Biochemist: The target is the probable molybdenum cofactor guanylyltransferase from an Acidimicrobiia bacterium, and the binder is a nanobody, numbered straight along its chain. Every structure and every effect on binding we discuss is a structural model's prediction: likely, but not verified by measurement.
Target sequence: MQSPEWRPDGRVLGVVLAGGASTRMGSDKALIEMDGRPMIGHVTKALREVCTDLLIVGRDGELNGLPCIPDDHAGRLGPAAGVATALRVADGRAVLIVAVDQPFLRSETLRKLVVEPQTTVPRDQVLQIACALYSADASEPISEAVERGLPLWKAIRDTARIVERDEWETWGEDGRSWFSVDTPEKLDEGLRRFR
Starting nanobody, our first template: EVQLVESGGGLVQPGGSLRLSCAASGGTPGDDYVGWFRQAPGKEREFVAAIAWSGGNPAYADSVKGRFTISADNSKNTAYLQMNSLKPEDTAVYYCAKPNDDNDYDWGQGTLVTVSS

Folding the sequences together gives this model.
């Protein structure tokens, strides 16, 4: 347990990345049901246990009772762009980023990501940039990386804490929190692996 | 492994037009985005335009908005950049790119566009 003086609620904006609908699922991915609840519902349930202020990036209007904002114009080329948008609208707050297609997300893992006021990204073979905390000071470097077509890890490598498998396994995490369900086959796999 | 091949570059006078193509092969583009970046000599690479392979949600850098149009033809696995009202400042190598599974980009080899009198 980290120092109790750090209190992330109110200083951390919870953000669901929901940009780009996948046609491989045959419908809006956010609304596909798992165990009687839409995917967005699983993700927001976990996120709300850590953050009181939540937002969806990559859509217009409202979804699941939450406000949505579209991605910035330059940021349409993947989840790094959604992170840049989130940091801009967070206006000095850190952002806790999750993706809408990660329905096995654990709130306990999210709590571990926010224990320090520092950009914190798990690595499971690759960096899990869509299940991570980004501190406000990452905003400018990430926006520049998006503009230059550079991978997000280059923008954060000097300031981020990278959480390796041997650490996140001590949290009880087994990789489920960043398991992406982008096809019916992946949903079946996730249900087999994480139930 | 998706391969990206650009074509359509060349020499053009200021005010002229060119159309760049980016052909994807070796995989299915799917629901991903595809984009164009450019790099002028001695400058950092910069974003130009992006679009979903489905043909929706185009985005443009401010410097090209209104002059360039990005489009995609999923049946041909090809994206296009129509460049009108070209200026000497548009001189650059133009690269097609798409996001990959390693949180990085796959890049084409580039096609040179020279805008000169």
């Amino acid at each position: 347990m980290q120092s109790p003086e750090w209190r992330p609620d109110g200083r951390v904006l919870g953000v669901v990345l929901a940009g780009g609908a996948s046609t491989r699922m045959g419908s809006d991915k956010a609304l596909i049901e798992m165990d009687g609840r839409p995917m967005i519902g699983h993700v927001t349930k976990a996120l709300r246990e850590v953050c009181t202020d939540l937002l969806i990036v990559g859509r217009d209007g409202e979804l699941n009772g939450l406000p949505c904002i579209p991605d910035d114009h330059a940021g349409r080329l993947g989840p790094a762009a959604g992170v840049a948008t989130a940091l801009r609208v967070a206006d000095g707050r850190a952002v806790l980023i999750v993706a809408v297609d990660q329905p096995f997300l654990r709130s306990e893992t999210l709590r571990k990501l926010v224990v320090e006021p520092q950009t914190t990204v798990p690595r499971d073979q690759v960096l899990q940039i869509a299940c991570a905390l980004y501190s406000a000071d990452a905003s400018e470097p990430i926006s520049e990386a998006v503009e230059r077509g550079l991978p997000l890890w280059k923008a954060i490598r000097d300031t981020a804490r990278i959480v390796e498998r041997d650490e996140w396994e001590t949290w009880g995490e087994d990789g489920r929190s960043w398991f992406s369900v982008d096809t019916p086959e992946k949903l079946d796999e996730g249900l087999r692996r994480f139930r | 492994e998706v391969q990206l091949v650009e074509s359509g570059g060349g020499l053009v006078q200021p005010g002229g037009s060119l159309r760049l193509s980016c052909a994807a092969s070796g995989g299915t583009p799917g629901d991903d985005y595809v984009g164009w970046f450019r790099q002028a000599p001695g400058k950092e690479r910069e974003f130009v335009a992006a679009i979903a392979w489905s043909g929706g949600n185009p985005a443009y850098a401010d410097s090209v908005k209104g002059r360039f149009t990005i489009s995609a033809d999923n049946s041909k696995n090809t994206a296009y950049l129509q460049m009108n009202s070209l200026k000497p400042e548009d001189t650059a190598v133009y690269y097609c790119a798409k996001p990959n599974d390693d949180n990085d980009y796959d890049w084409g080899q580039g096609t040179l566009v020279t805008v000169s009198s």
Take Y33R first, in CDR1. Does it make this binder stickier to the target?

Structural biologist: Yes, much stickier, by prediction. In the template, Y33 lies against target R76 and L77. In the mutant, the R33 side chain hydrogen-bonds to the backbone of target G75 and rests on that glycine. Nearby, A59 now touches G75, F47 shifts onto R76, and the backbone of N103 gains a hydrogen bond to W153, while A50 loses its contact with L77. My inference is that a long, polar side chain suits this exposed stretch of target backbone better than tyrosine's ring. R33 is carried into the new template.

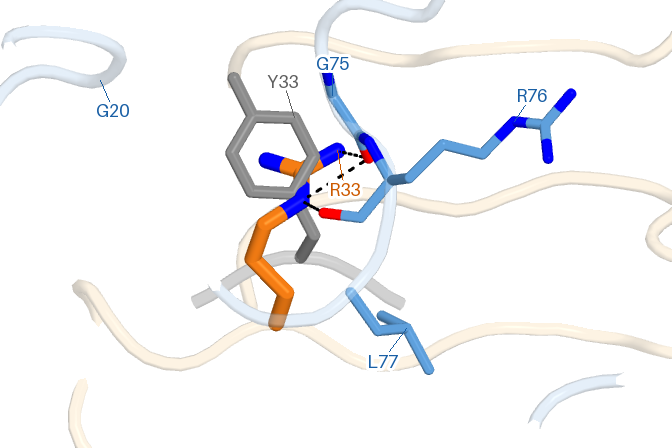
Close-up of Y33R, with the old side chain in gray, the new one in orange and target residues G20, G75, R76 and L77 in blue. In every panel, a dashed line is a polar contact in that particular model; the text follows the consensus of the predictions, so the two can differ.

Biochemist: On that template, what does Y105I, in CDR3, do to the binder's affinity for the target?

Structural biologist: It is predicted to lower it sharply. Y105 hydrogen-bonds through its side chain to the backbone of target L77 and packs against L77, G149 and L150. I105 keeps none of that and touches only P151. Isoleucine is greasy enough for this surface, but it has neither a polar group nor an aromatic ring, which probably explains much of the loss. Binder E44 and E46 also end up near target E144 and E147, like charges facing each other. The template stays as it was.

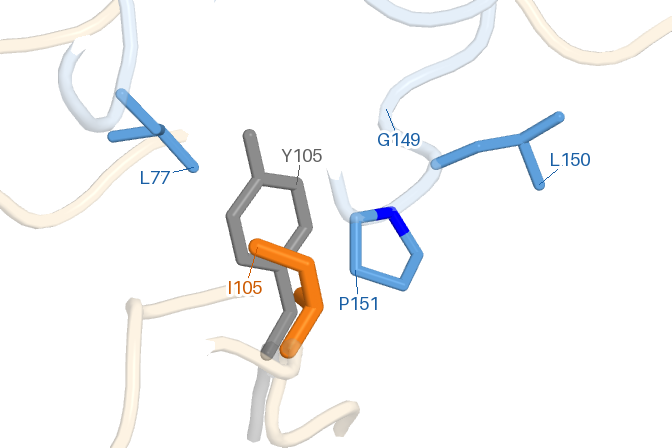
Close-up of Y105I with target residues L77, G149, L150 and P151.

Biochemist: For my report I need a short answer: what is the expected effect of P29A, in CDR1, on binding?

Structural biologist: Expected to have essentially no effect. P29 only grazes target R24, and so does A29. With so little contact to begin with, trimming the side chain probably costs nothing. The change isn't kept.

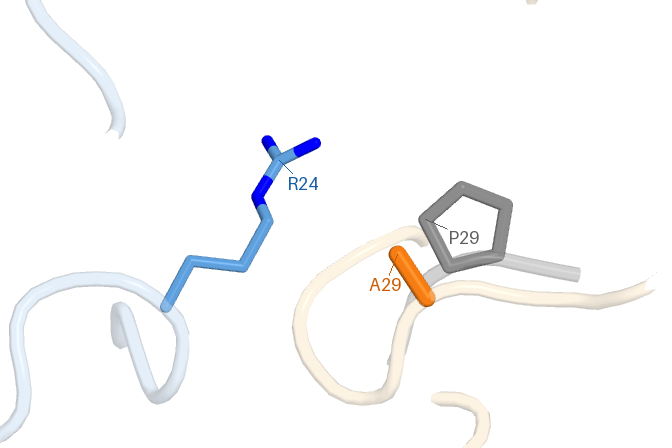
Close-up of P29A with target residue R24.

Biochemist: Next, a double mutant of the same template: R33N in CDR1 with P99A in CDR3. Say whether it raises binding.

Structural biologist: It isn't predicted to; it lowers it. The changed residues themselves look respectable. N33 hydrogen-bonds through its side chain to the backbone of target G75 and R76, and A99 still rests on L77, as P99 does. The visible loss is at the neighbouring D31, which gives up its hydrogen bonds to T23 and to the backbone of R24. That may be the cost, though the model can't say which change causes it. R33 and P99 stay.

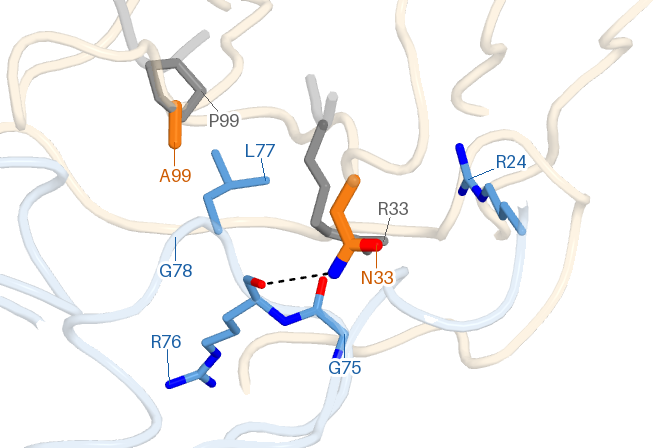
Close-up of R33N and P99A with target residues R24, G75, R76, L77 and G78.

Biochemist: Now two neighbours in CDR3, N103G and D104E together. Do they make the binder stickier?

Structural biologist: No, far less sticky in the model. The N103 side chain hydrogen-bonds to the backbone of target L127 and packs on I129, while its backbone bonds to W153. G103 has no side chain to do this and merely grazes P151. E104 keeps D104's contact with P151 and adds a hydrogen bond to W153. So the loss at 103 is the likelier culprit, but the pair was tested only together. The template is unchanged.

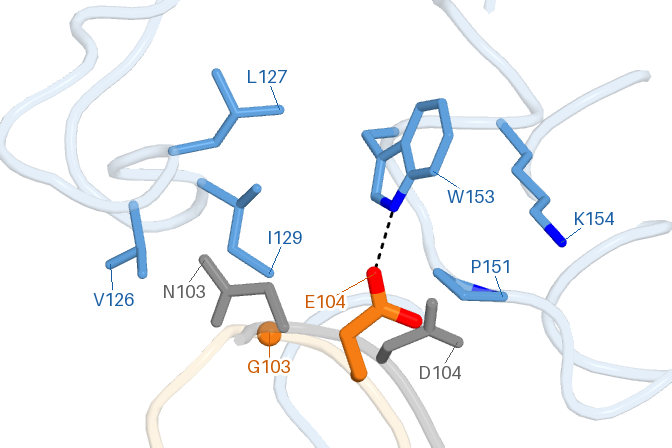
Close-up of N103G and D104E with target residues V126, L127, I129, P151, W153 and K154.

Biochemist: What does the pair G35T, in CDR1, and N57V, in CDR2, do to affinity?

Structural biologist: It is predicted to lower it severely. In the template, G35 just reaches target L77 and N57 has no steady contact. The model can't place the mutant reliably on the target, so there are no new contacts to interpret. Added bulk at 35 could be the problem, but this pair alone can't show that. Both changes are dropped.

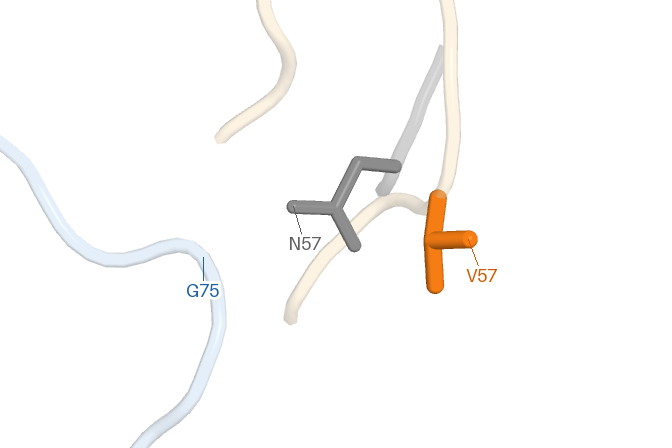
Close-up of N57V, laid onto the template's pose, with target residue G75.

Biochemist: A short answer again, please: what is the expected effect of P99I, in CDR3?

Structural biologist: Expected to diminish binding, and by a lot. P99 packs on target L77, and the model finds no dependable placement for the mutant. Isoleucine is greasy too, so a loss of greasiness can't be the reason, and the contacts don't offer another. P99 stays.

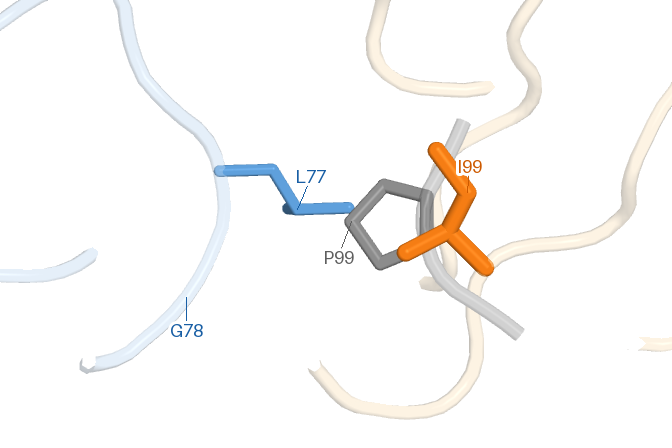
Close-up of P99I with target residues L77 and G78.

Biochemist: Back to 103, this time with a large aromatic. Say whether N103W raises binding.

Structural biologist: By prediction it doesn't; it lowers it greatly. W103 actually covers more surface, packing on target P79, I129, A130 and L152, with a backbone-to-backbone hydrogen bond to L152. But N103's bonds to L127 and W153 are gone, and D31 loses its hydrogen bonds to S22 and T23. Tryptophan is probably too large here, gaining greasy contact at the expense of polar ones. N103 remains in the template.

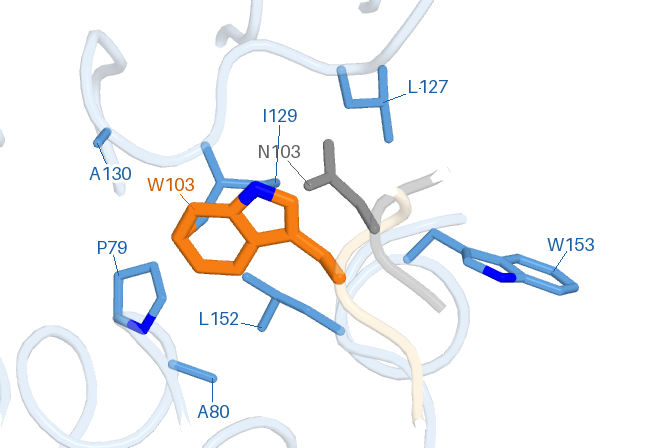
Close-up of N103W with target residues P79, A80, L127, I129, A130, L152 and W153.

Biochemist: Then G35S in CDR1 together with N103D in CDR3. Is that mutant stickier?

Structural biologist: No, it is predicted to be much less sticky. Again the model has no trustworthy pose, so only the template's contacts can guide us: G35 close to target L77, and N103 bonded to L127 and W153. Aspartate is about asparagine's size but negatively charged, which may not suit this spot. The serine could equally be to blame. Neither change is kept.

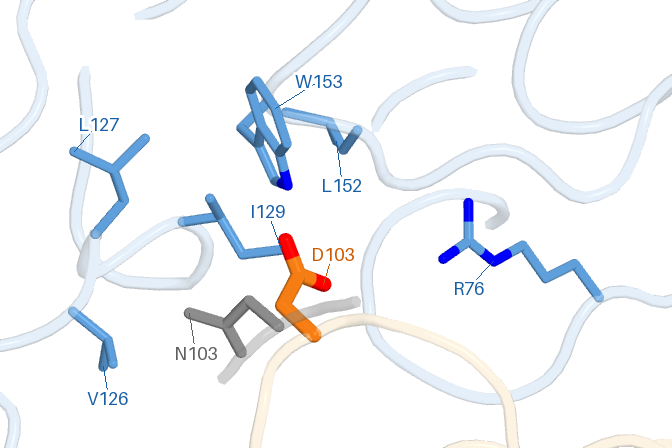
Close-up of N103D with target residues R76, V126, L127, I129, L152 and W153.

Biochemist: What does G30S in CDR1, combined with Y105W in CDR3, do to the binder's affinity?

Structural biologist: It is predicted to raise it, clearly though not as dramatically as Y33R. G30 has no steady contact, whereas S30 hydrogen-bonds to target T23. W105 packs on L77, L150 and P151, and its side chain hydrogen-bonds to the backbone of G149, replacing Y105's bond to L77. One framework bond, from R45 to the backbone of R148, is lost. A larger aromatic that keeps a polar group plausibly suits this greasy patch, but the two changes share the credit. Both join R33 in the new template.

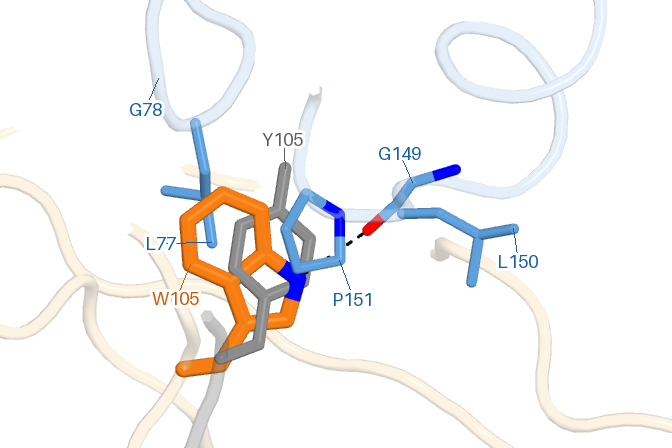
Close-up of Y105W with target residues L77, G78, G149, L150 and P151.

Biochemist: On this new template, what is the expected effect of A50L, in CDR2, for the report?

Structural biologist: Expected to diminish binding strongly. A50 packs on target L77, and with leucine there the model loses any reliable pose. Leucine is just as greasy, so its extra size is the likelier fault. A50 stays.

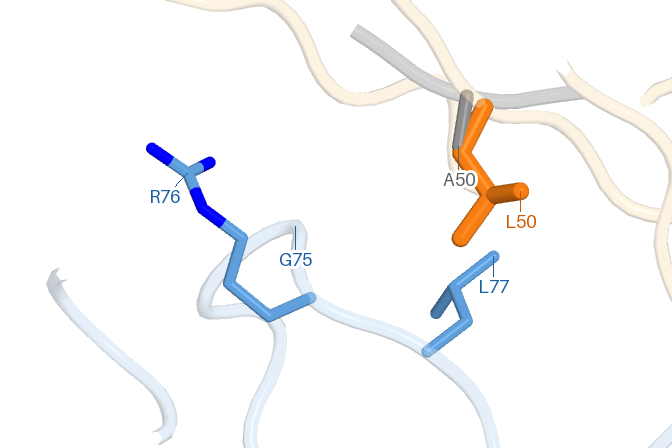
Close-up of A50L with target residues G75, R76 and L77.

Biochemist: Say whether N103I raises binding.

Structural biologist: It isn't predicted to; it lowers it greatly. I103 packs on target L127, I129 and W153, but both of N103's hydrogen bonds vanish. The whole pose shifts as well, and S30 and D31 lose their hydrogen bonds to T23. Greasy contact apparently can't stand in for asparagine's polar group. The template holds.

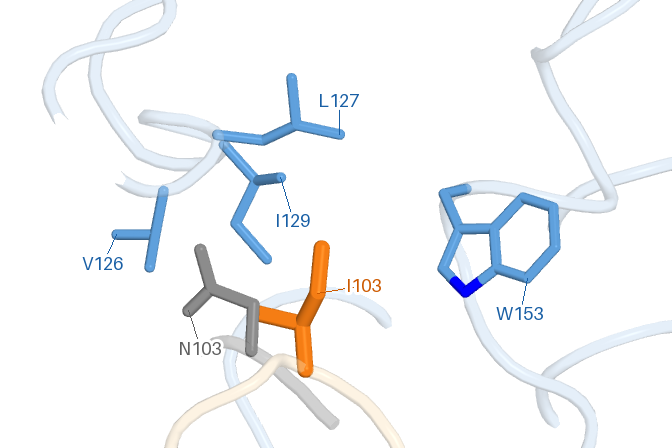
Close-up of N103I with target residues V126, L127, I129 and W153.

Biochemist: Now G35A on its own, the smallest side chain that could be added there. Stickier?

Structural biologist: No, far less sticky, according to the model. G35 only brushes target L77, yet the mutant has no dependable pose. Because this change stands alone, it suggests that position 35 has no room even for a methyl group. G35 is retained.

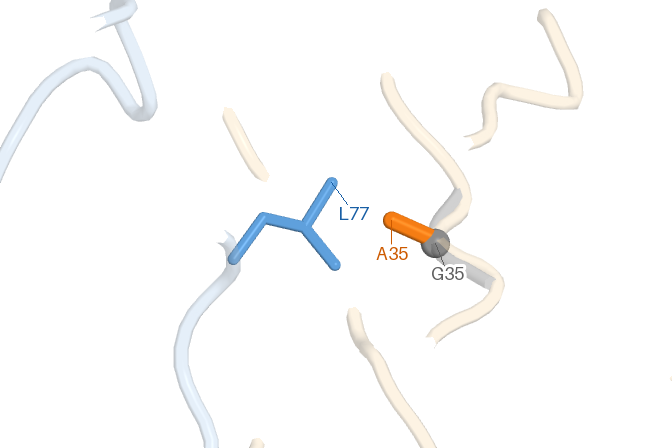
Close-up of G35A, laid onto the template's pose, with target residue L77.

Biochemist: What do two tyrosines in CDR1, P29Y and D32Y, do to affinity?

Structural biologist: They are predicted to lower it heavily. D32 forms a salt bridge with target R24, while Y32 only grazes A21 and Y29 finds no steady contact. S30 and D31 also lose their hydrogen bonds to T23. New framework contacts to R148, from F37 and R45, don't make up for it. Losing the negative charge opposite R24 is the likely reason, though the changes came as a pair. The template keeps P29 and D32.

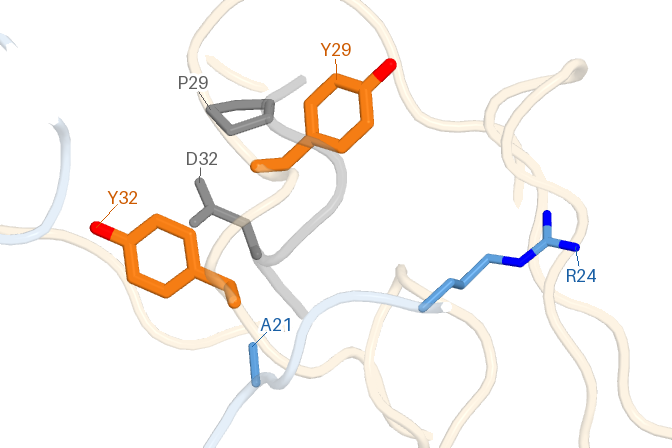
Close-up of D32Y and P29Y with target residues A21 and R24.

Biochemist: And the expected effect of D102S with W105Y, both in CDR3?

Structural biologist: Expected to diminish binding, though less severely. D102 packs on target V126, which S102 scarcely reaches. Y105 regains its hydrogen bond to the backbone of L77 but gives up W105's contact with L150, and S30 loses its bond to T23. The smaller aromatic surface may matter, but the pair can't be separated. Neither change is kept.

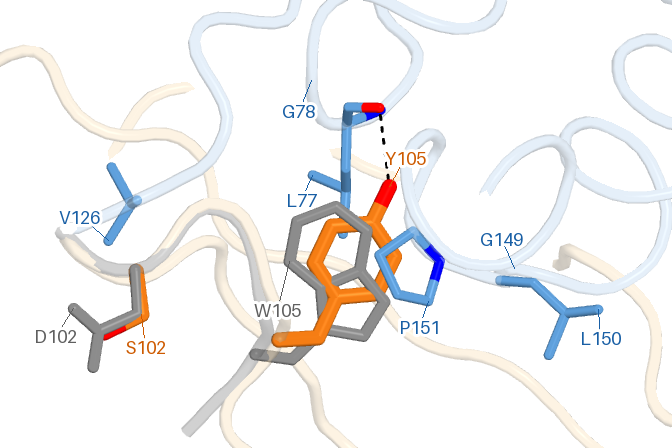
Close-up of W105Y and D102S with target residues L77, G78, V126, G149, L150 and P151.

Biochemist: So which design finishes as the best?

Structural biologist: The template carrying Y33R, G30S and Y105W, predicted to bind far better than the starting nanobody.
Final nanobody: EVQLVESGGGLVQPGGSLRLSCAASGGTPSDDRVGWFRQAPGKEREFVAAIAWSGGNPAYADSVKGRFTISADNSKNTAYLQMNSLKPEDTAVYYCAKPNDDNDWDWGQGTLVTVSS

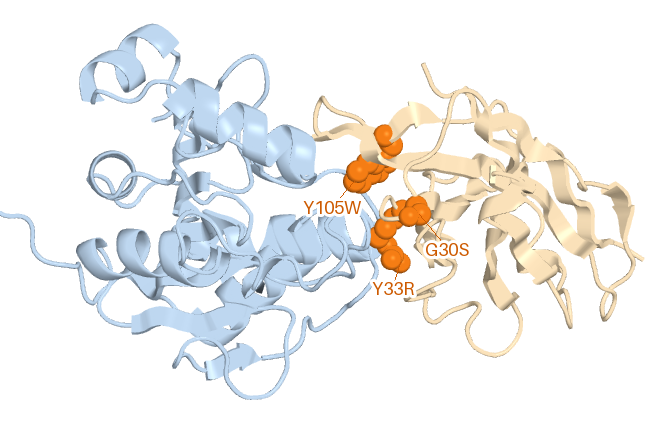
The whole final complex, with the target in pale blue, the binder in pale orange and the side chains that differ from the start as orange spheres.

Biochemist: What, then, does this target want from a binder?

Structural biologist: The predictions favor polar side chains in CDR1. D31 hydrogen-bonds to target S22 and T23, D32 pairs its negative charge with R24, and S30 may help by reaching T23. At 33, a long polar arginine that reaches the backbone of G75 clearly beats tyrosine.

In CDR3, keep N103: glycine, tryptophan, aspartate and isoleucine all fare far worse there, though glycine and aspartate were tried only alongside other changes. At 105, choose a large aromatic with a polar group. Isoleucine fails, and tryptophan looks better than tyrosine, though never in isolation.

Around target L77, the fit seems tight. Keep G35 bare, A50 small and P99 as proline, and avoid adding bulk or trading hydrogen bonds for greasy surface. Near target E144 and E147, avoid bringing binder glutamates close. Whether any of these designs really binds is still unknown.